# Design review: a minibinder against endoribonuclease YbeY

The starting design is a helical minibinder of 75 residues that rests its first two helices against endoribonuclease YbeY from Alphaproteobacteria.

Target sequence: MSDDVPSTIEAPLGAALAEPEPEPGDLSIALVVREGVWPDEAVGESALVQAAKAAFAAAADGARKAGLIAEGPYEVSILLTGDDEIRTLNRDYRDKDSATNVLSFPAGESFALPGEPAALGDIVLSFDTLAREAEAQGLSLHDHAVHLVIHGMLHLLGFDHMEEEEAAEMERLETALLQRFGIADPYADPPLSQNSEISG

Starting binder: MSIEERKRRVVEISAEAVKEIARLIRESDDEELKAELRELGREFQEILKIANALVRMKNERLGERILRYLERLLQ

Structure prediction before any mutation:
């Protein structure tokens, strides 16, 4: 139940129908559009879902071996919303009463039921902030959103809990993943390195 | 008991419930019972998700209201 303040991240309805049992390395993405005018390619679950899965494929095995995430299978939610809702989340969880481009919420301690995925966490994007940033930086909204989903996924996999050397590793991985999507290196221009909203 | 201890307790109780339900599902041959256990397990997973978020929440007034709600659910 919600009142008229969109202050909570809601899990989408899970698979209500009997689905094939997920394999231990599988990642399910639940993408929910609440606000914003998102490109069809992103909202159609191909680009952002593919970006999240690419980041997962690149980094999850290492994160598991490092003990940063449990055994799978896994689930991530992506909430596409606007400045009002992300501002409320930023205030409630970060004590910052302002909109931001992305928030990532690692799930913390979680456990899978047999035959069902375990939560890795949630990624929340604001259309309004992303649109303004994309325009200011000469990027498409699509490319900017793909980058922020990749960045958010790496945070859910534990990258932000590491030393400065691993921040450089994170940037290299982001650049490599973005090249696969035909997206230019964001760190050849001003980097996304100091954006605390992405880390959490 | 401090608020932080109460939050940890809610996490611990709900996590233990999920682990026990998962064990019972693995050990059962009764498909009807397993379906009921999955439903119950999903309820505790949701409580655990909220409890984990509560530990990280900075809004103290909202956090304490949520904590009391979760404590009642787990009685």
């Amino acid at each position: 139940m919600s009142d008229d303040v969109p202050s909570t991240i809601e899990a989408p309805l899970g698979a209500a129908l009997a689905e094939p049992e997920p394999e231990p390395g599988d990642l399910s993405i639940a993408l929910v559009v609440r606000e914003g005018v998102w490109p069809d390619e992103a909202v159609g679950e191909s680009a952002l879902v593919q970006a999240a899965k690419a980041a997962f494929a690149a980094a999850a095995d290492g994160a598991r071996k490092a003990g940063l995430i449990a055994e799978g299978p896994y689930e991530v939610s992506i909430l596409l919303t606007g400045d009002d809702e992300i501002r409320t989340l930023n205030r409630d969880y970060r004590d910052k009463d302002s909109a931001t481009n992305v928030l990532s919420f690692p799930a913390g301690e979680s456990f899978a039921l047999p035959g069902e995925p375990a939560a890795l966490g949630d990624i929340v994007l604001s259309f309004d902030t992303l649109a303004r940033e994309a325009e200011a930086q000469g990027l498409s909204l699509h490319d900017h959103a793909v980058h922020l989903v990749i960045h958010g996924m790496l945070h859910l996999l534990g990258f932000d809990h590491m030393e400065e050397e691993e921040a450089a590793e994170m940037e290299r991985l982001e650049t490599a993943l973005l090249q696969r999507f035909g997206i230019a290196d964001p760190y050849a221009d001003p980097p996304l390195s100091q954006n605390s909203e992405i880390s959490g | 008991m401090s608020i932080e201890e109460r939050k940890r307790r809610v996490v611990e109780i709900s996590a233990e419930a999920v682990k026990e339900i998962a064990r019972l599902i693995r050990e059962s041959d009764d498909e009807e019972l397993k379906a009921e256990l999955r439903e119950l397990g999903r309820e505790f997973q949701e409580i655990l998700k909220i409890a984990n978020a509560l530990v990280r929440m900075k809004n103290e007034r909202l956090g304490e209201r949520i904590l009391r709600y979760l404590e009642r659910l787990l009685q």

All structures and binding effects here are computed estimates that would need experimental confirmation.

On binder helix 1, A15, V18 and K19 lie against target F111, while A22, I25 and R26 meet target P114. Helix 2 follows the same target loop, with R38, Q45 and N52 hydrogen-bonding to its backbone. Binder R42 and K49 form salt bridges with target E116 and D122, respectively. Beyond helix 2, binder M57, K58 and N59 cover the target stretch from D92 to D95.

## V18Y/I25L

Binder V18 starts against target F111, and binder I25 against target P114. Carrying V18Y/I25L, the binder is predicted to bind far more weakly than the starting design. No reliable pose emerges. Tyrosine may be too bulky beside target F111, but its effect cannot be separated from the leucine's.

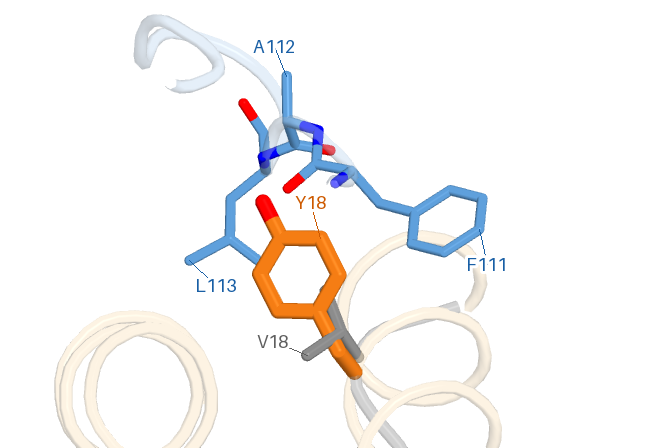
V18Y laid onto the earlier pose, with the old side chain gray, the new one orange, and target F111, A112 and L113 blue. In every panel, a dashed line is a polar contact in that particular model; the text goes by what most predictions agree on, which may be fewer bonds.

## R56S/N59G

Binder R56 leans on target P106, and binder N59 hydrogen-bonds to target D92. Judged against the starting design, the R56S/N59G candidate's predicted hold is looser. S56 only grazes target Y93, G59 has no lasting contact, and binder K58 loses its packing against Y93. The small replacements probably leave this end poorly anchored.

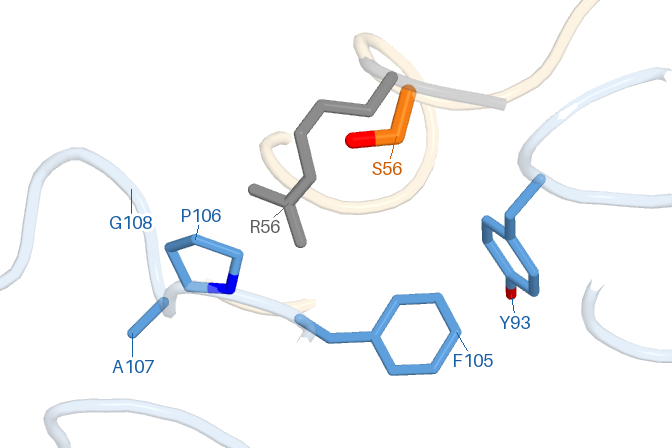
R56S near target Y93, F105 and P106.

## K19L/K49Y

Binder K19 touches target F111, and binder K49 pairs with target D122. With K19L/K49Y, computed affinity decreases relative to the starting design. L19 still meets F111, while Y49 hydrogen-bonds to D122 and rests on target A107. Elsewhere, contacts form with target L113 and E116, but binder A22 leaves target P114. The lost salt bridge or the shifted packing may outweigh the gains.

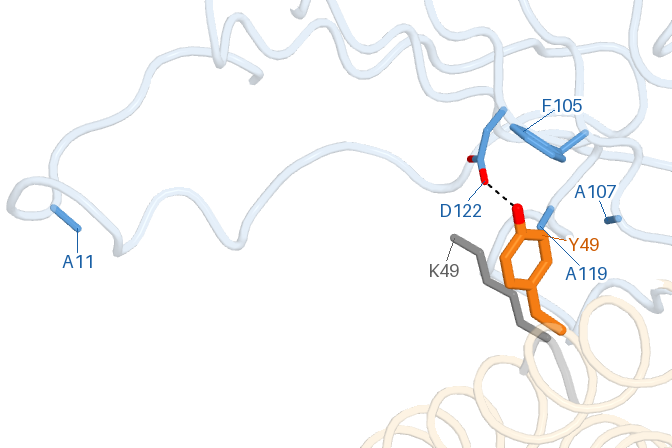
K49Y near target F105, A107 and D122.

## R26L/R42H

Binder R26 lies on target P114, and binder R42 forms the salt bridge with target E116. After R26L/R42H, predicted binding improves, and this becomes the best design so far.

L26 keeps the P114 contact. H42 packs against target L113 and E116 and hydrogen-bonds to the latter, while binder R38 takes over the salt bridge. Leucine plausibly suits the nonpolar proline ring, and histidine adds packing without giving up polar contact, though neither is tested alone. Both carry forward.

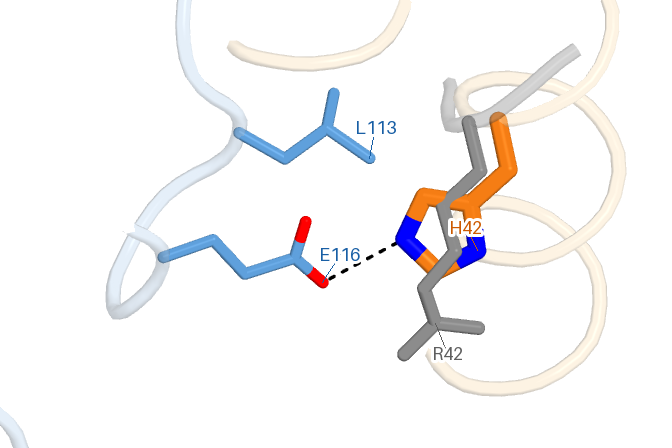
R42H beside target L113 and E116.

## L48N/R56Y

Binder L48 now brushes target E109, S110 and F111, and binder R56 hydrogen-bonds to the backbone of target P106. The L48N/R56Y candidate is modelled to bind less strongly than the best design so far. N48 makes only glancing contact with E109, as does Y56 with target Y93, and binder N52 loses its bond to the E109 backbone. Here the pair appears to give up backbone hydrogen bonds without replacing them.

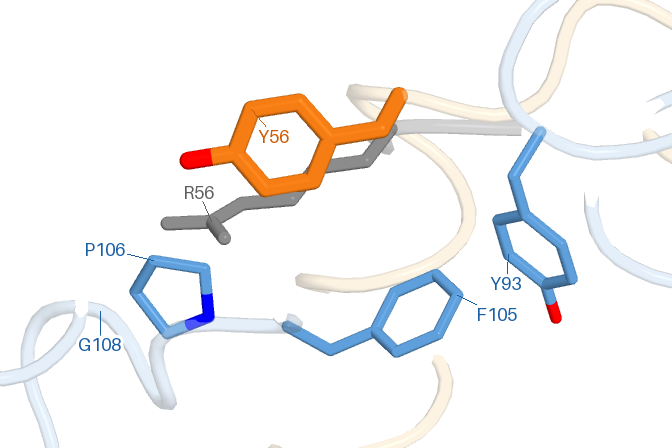
R56Y near target Y93, F105 and P106.

## K19I/H42W

Binder K19 rests on target F111, and binder H42 engages target L113 and E116. Given K19I/H42W, expected binding falls far below that of the best design so far. The binder cannot be placed reliably. Tryptophan may overfill the histidine's site, or β-branched isoleucine may suit helix 1 poorly.

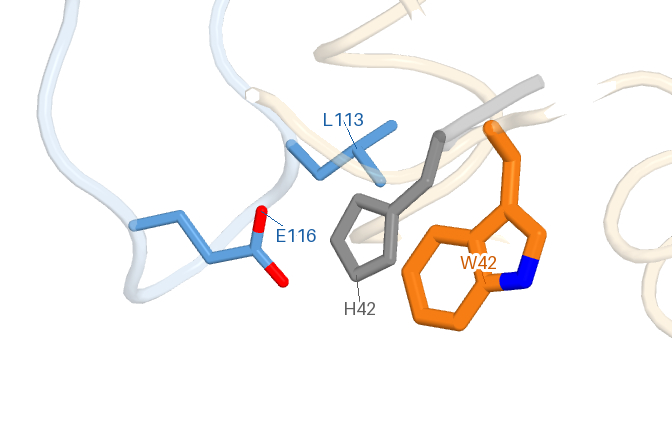
H42W laid onto the earlier pose, with target L113 and E116.

## R38Y

Binder R38 bonds to the backbone of target P114 and pairs with target E116. Carrying R38Y, the binder is about unchanged in predicted binding from the best design so far. Y38 keeps the backbone bond and packs against target L113 and E116. Binder R56 gains contact with target F105, while binder A22 loses P114. Aromatic packing may offset the lost salt bridge. The next candidate starts from the R38 design.

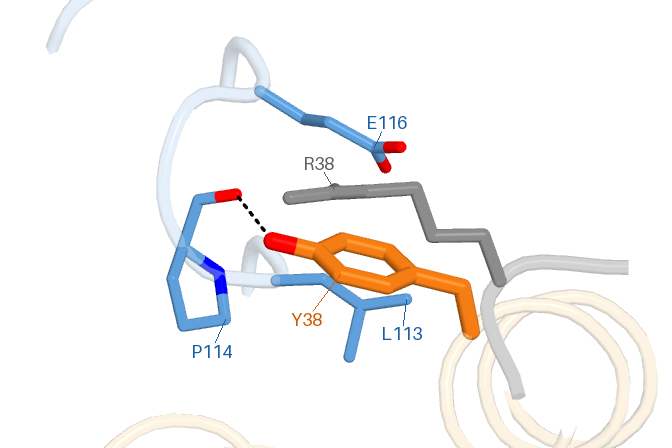
R38Y beside target L113, P114 and E116.

## G41I

Binder G41, in helix 2, just reaches target L113. Judged against the best design so far, the G41I candidate's modelled hold is far looser. No dependable pose remains. The helix probably passes too close to the target here to admit a bulky, branched side chain.

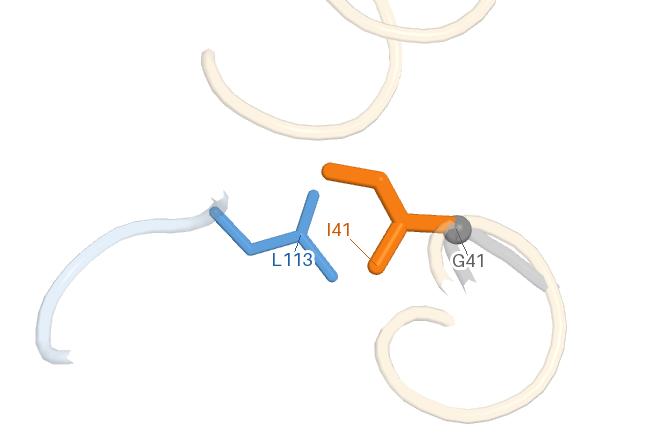
G41I laid onto the earlier pose, with target L113.

## K19E/L26W/A53I/L62Y

Binder K19, L26 and A53 meet target F111, P114 and Y93, respectively, and L62 on binder helix 3 skims target D92. With K19E/L26W/A53I/L62Y, computed affinity drops sharply relative to the best design so far. The pose is uncertain, so contacts cannot show whether the charge reversal or any of the larger side chains is responsible.

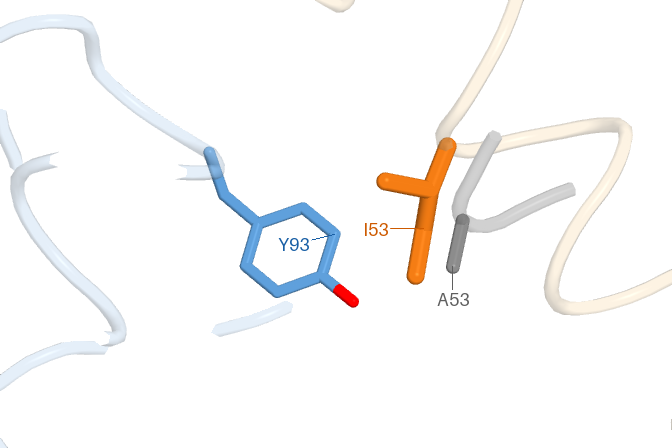
A53I beside target Y93.

## I13V

Binder I13, in helix 1, has no stable contact with the target. After I13V, predicted binding deteriorates relative to the best design so far. V13 has none either, so the contacts do not explain the loss. The missing methyl group might matter to the binder's own packing.

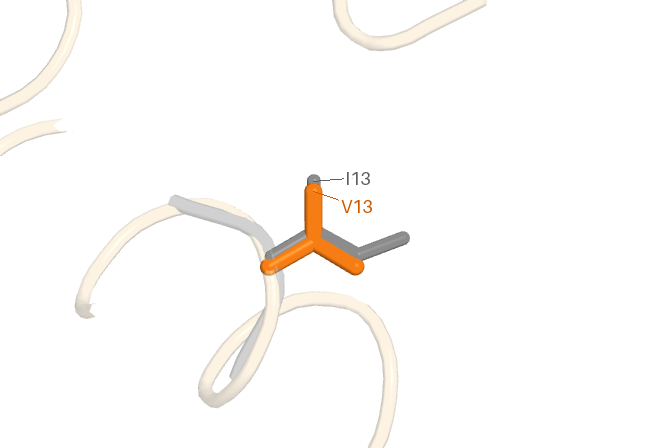
I13V with the old binder laid onto the new pose and no target residue close enough to draw.

## Q45L

Binder Q45 hydrogen-bonds to the backbone of target F111 and touches target L113. The Q45L candidate is predicted to bind about as strongly as the best design so far. L45 lies against both residues, suggesting that nonpolar contact makes up for the lost bond. Q45 stays.

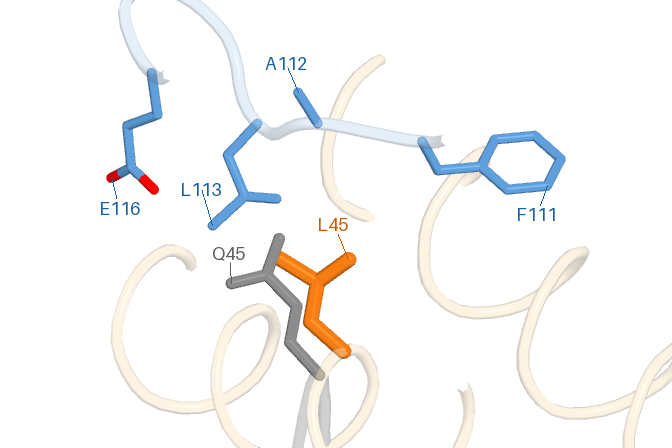
Q45L near target F111, A112 and L113.

## L26I/H42F/L48I/K49R

Binder L26 meets target P114, and binder H42 engages target L113 and E116. Binder L48 lightly touches target E109 to F111, as binder K49 does target D122. Given L26I/H42F/L48I/K49R, expected binding is greatly diminished from the best design so far. No trustworthy pose results. Phenylalanine cannot make histidine's hydrogen bond, but any of these mutations could contribute.

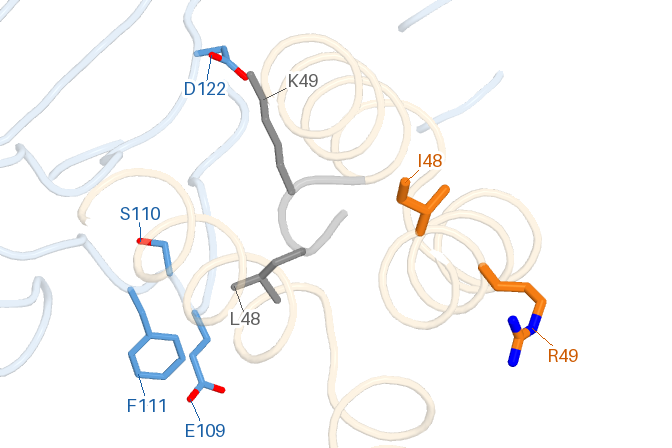
K49R and L48I laid onto the earlier pose, with target E109, S110, F111 and D122.

## R56D

Binder R56 bonds to the backbone of target P106. Carrying R56D, the binder has poorer predicted binding than the best design so far. D56 merely brushes target Y93. Aspartate is short and cannot donate a hydrogen bond to a backbone carbonyl, so losing P106 is a likely cause.

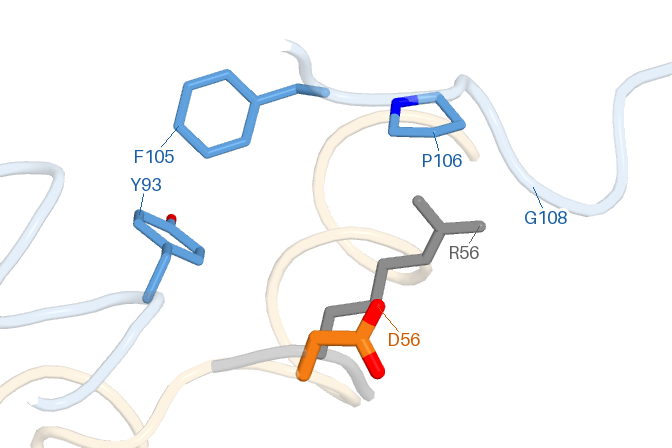
R56D near target Y93, F105 and P106.

## A53L

Binder A53, late in helix 2, sits against target Y93. Judged against the best design so far, the A53L candidate's predicted hold is firmer. L53 keeps Y93 and also reaches target F105, probably filling nonpolar space beside these rings that alanine leaves open. A53L carries forward.

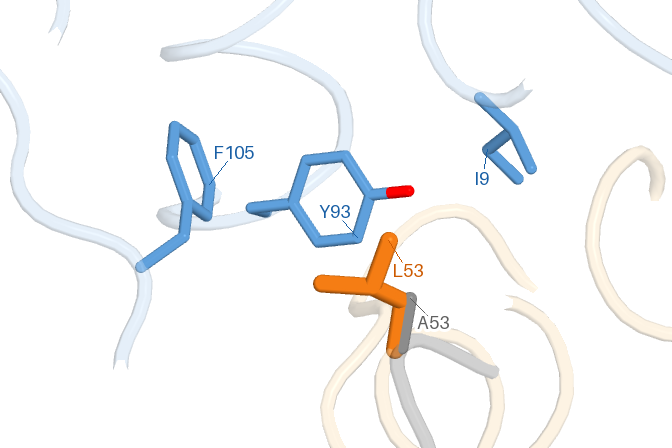
A53L with the old binder laid onto the new pose, near target I9, Y93 and F105.

## E12R/R38Y/L48N/R56Y

Binder E12, in helix 1, has no lasting target contact, while binder R38 bonds to target P114 and E116. Binder L48 now rests on target F111, and binder R56 only skims target Y93 and P106. With E12R/R38Y/L48N/R56Y, computed affinity increases relative to the best design so far, and all four mutations are kept.

R12 grazes target E109. Y38 keeps the P114 backbone bond and lies against target L113 and E116. N48 bonds to the E109 backbone and touches target S110, while Y56 settles onto Y93 and P106. Binder V11 and A15 gain contact with target E109, and binder V18 with target L113.

Earlier, R38Y alone is neutral and L48N/R56Y is unfavorable. Binder L53 or the accompanying mutations may seat that pair differently, and E12R may relieve repulsion from target E109. No single mutation can take the credit.

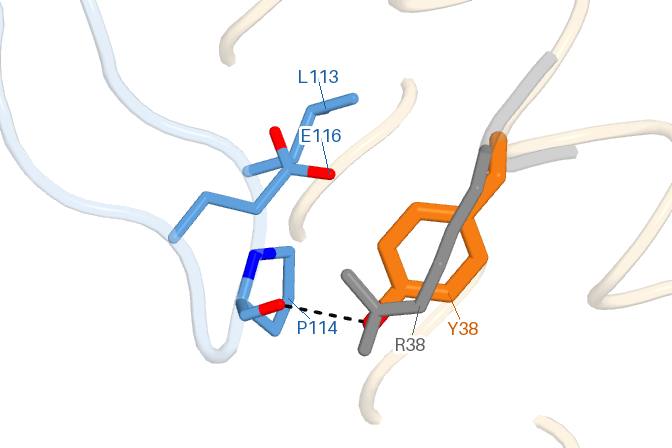
R38Y with target L113, P114 and E116.

## The design with E12R/R26L/R38Y/R42H/L48N/A53L/R56Y

This last candidate is the best overall, with a confidently modelled interface and far better predicted binding than the start.

Final binder: MSIEERKRRVVRISAEAVKEIARLILESDDEELKAELYELGHEFQEINKIANLLVYMKNERLGERILRYLERLLQ

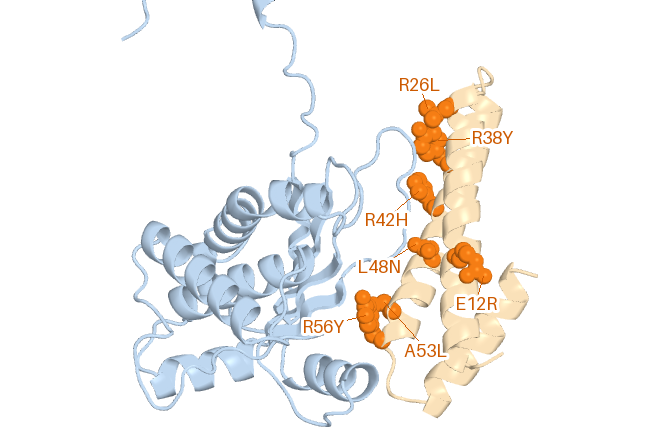
The whole final complex, with the target pale blue, the binder pale orange, and side chains that differ from the start as orange spheres.

## What this target wants from a binder

The predictions favor nonpolar cover for target F111, L113 and P114, supplied by binder A15, V18, A22, I25 and L26, with K19 alongside. Near target L113 and E116, they accommodate rings that both pack and hydrogen-bond, as binder Y38 and H42 do. Binder amides Q45, N48 and N52 bond to the target loop's backbone, although leucine serves about equally at 45 and N48 appears in a gain only in the final combination.

At the other end, the clearest single gain is leucine at binder position 53, reaching target F105. Position 56 seems to need a side chain long enough to meet target P106: arginine or, in the final setting, tyrosine. The favored design also keeps binder K49 paired with target D122, and binder M57 to N59 against target D92.

The predictions argue against isoleucine in place of binder G41, aspartate at 56 and valine at 13. Large aromatics at binder positions 18, 26 and 42 also warrant caution, though they appear only alongside other mutations.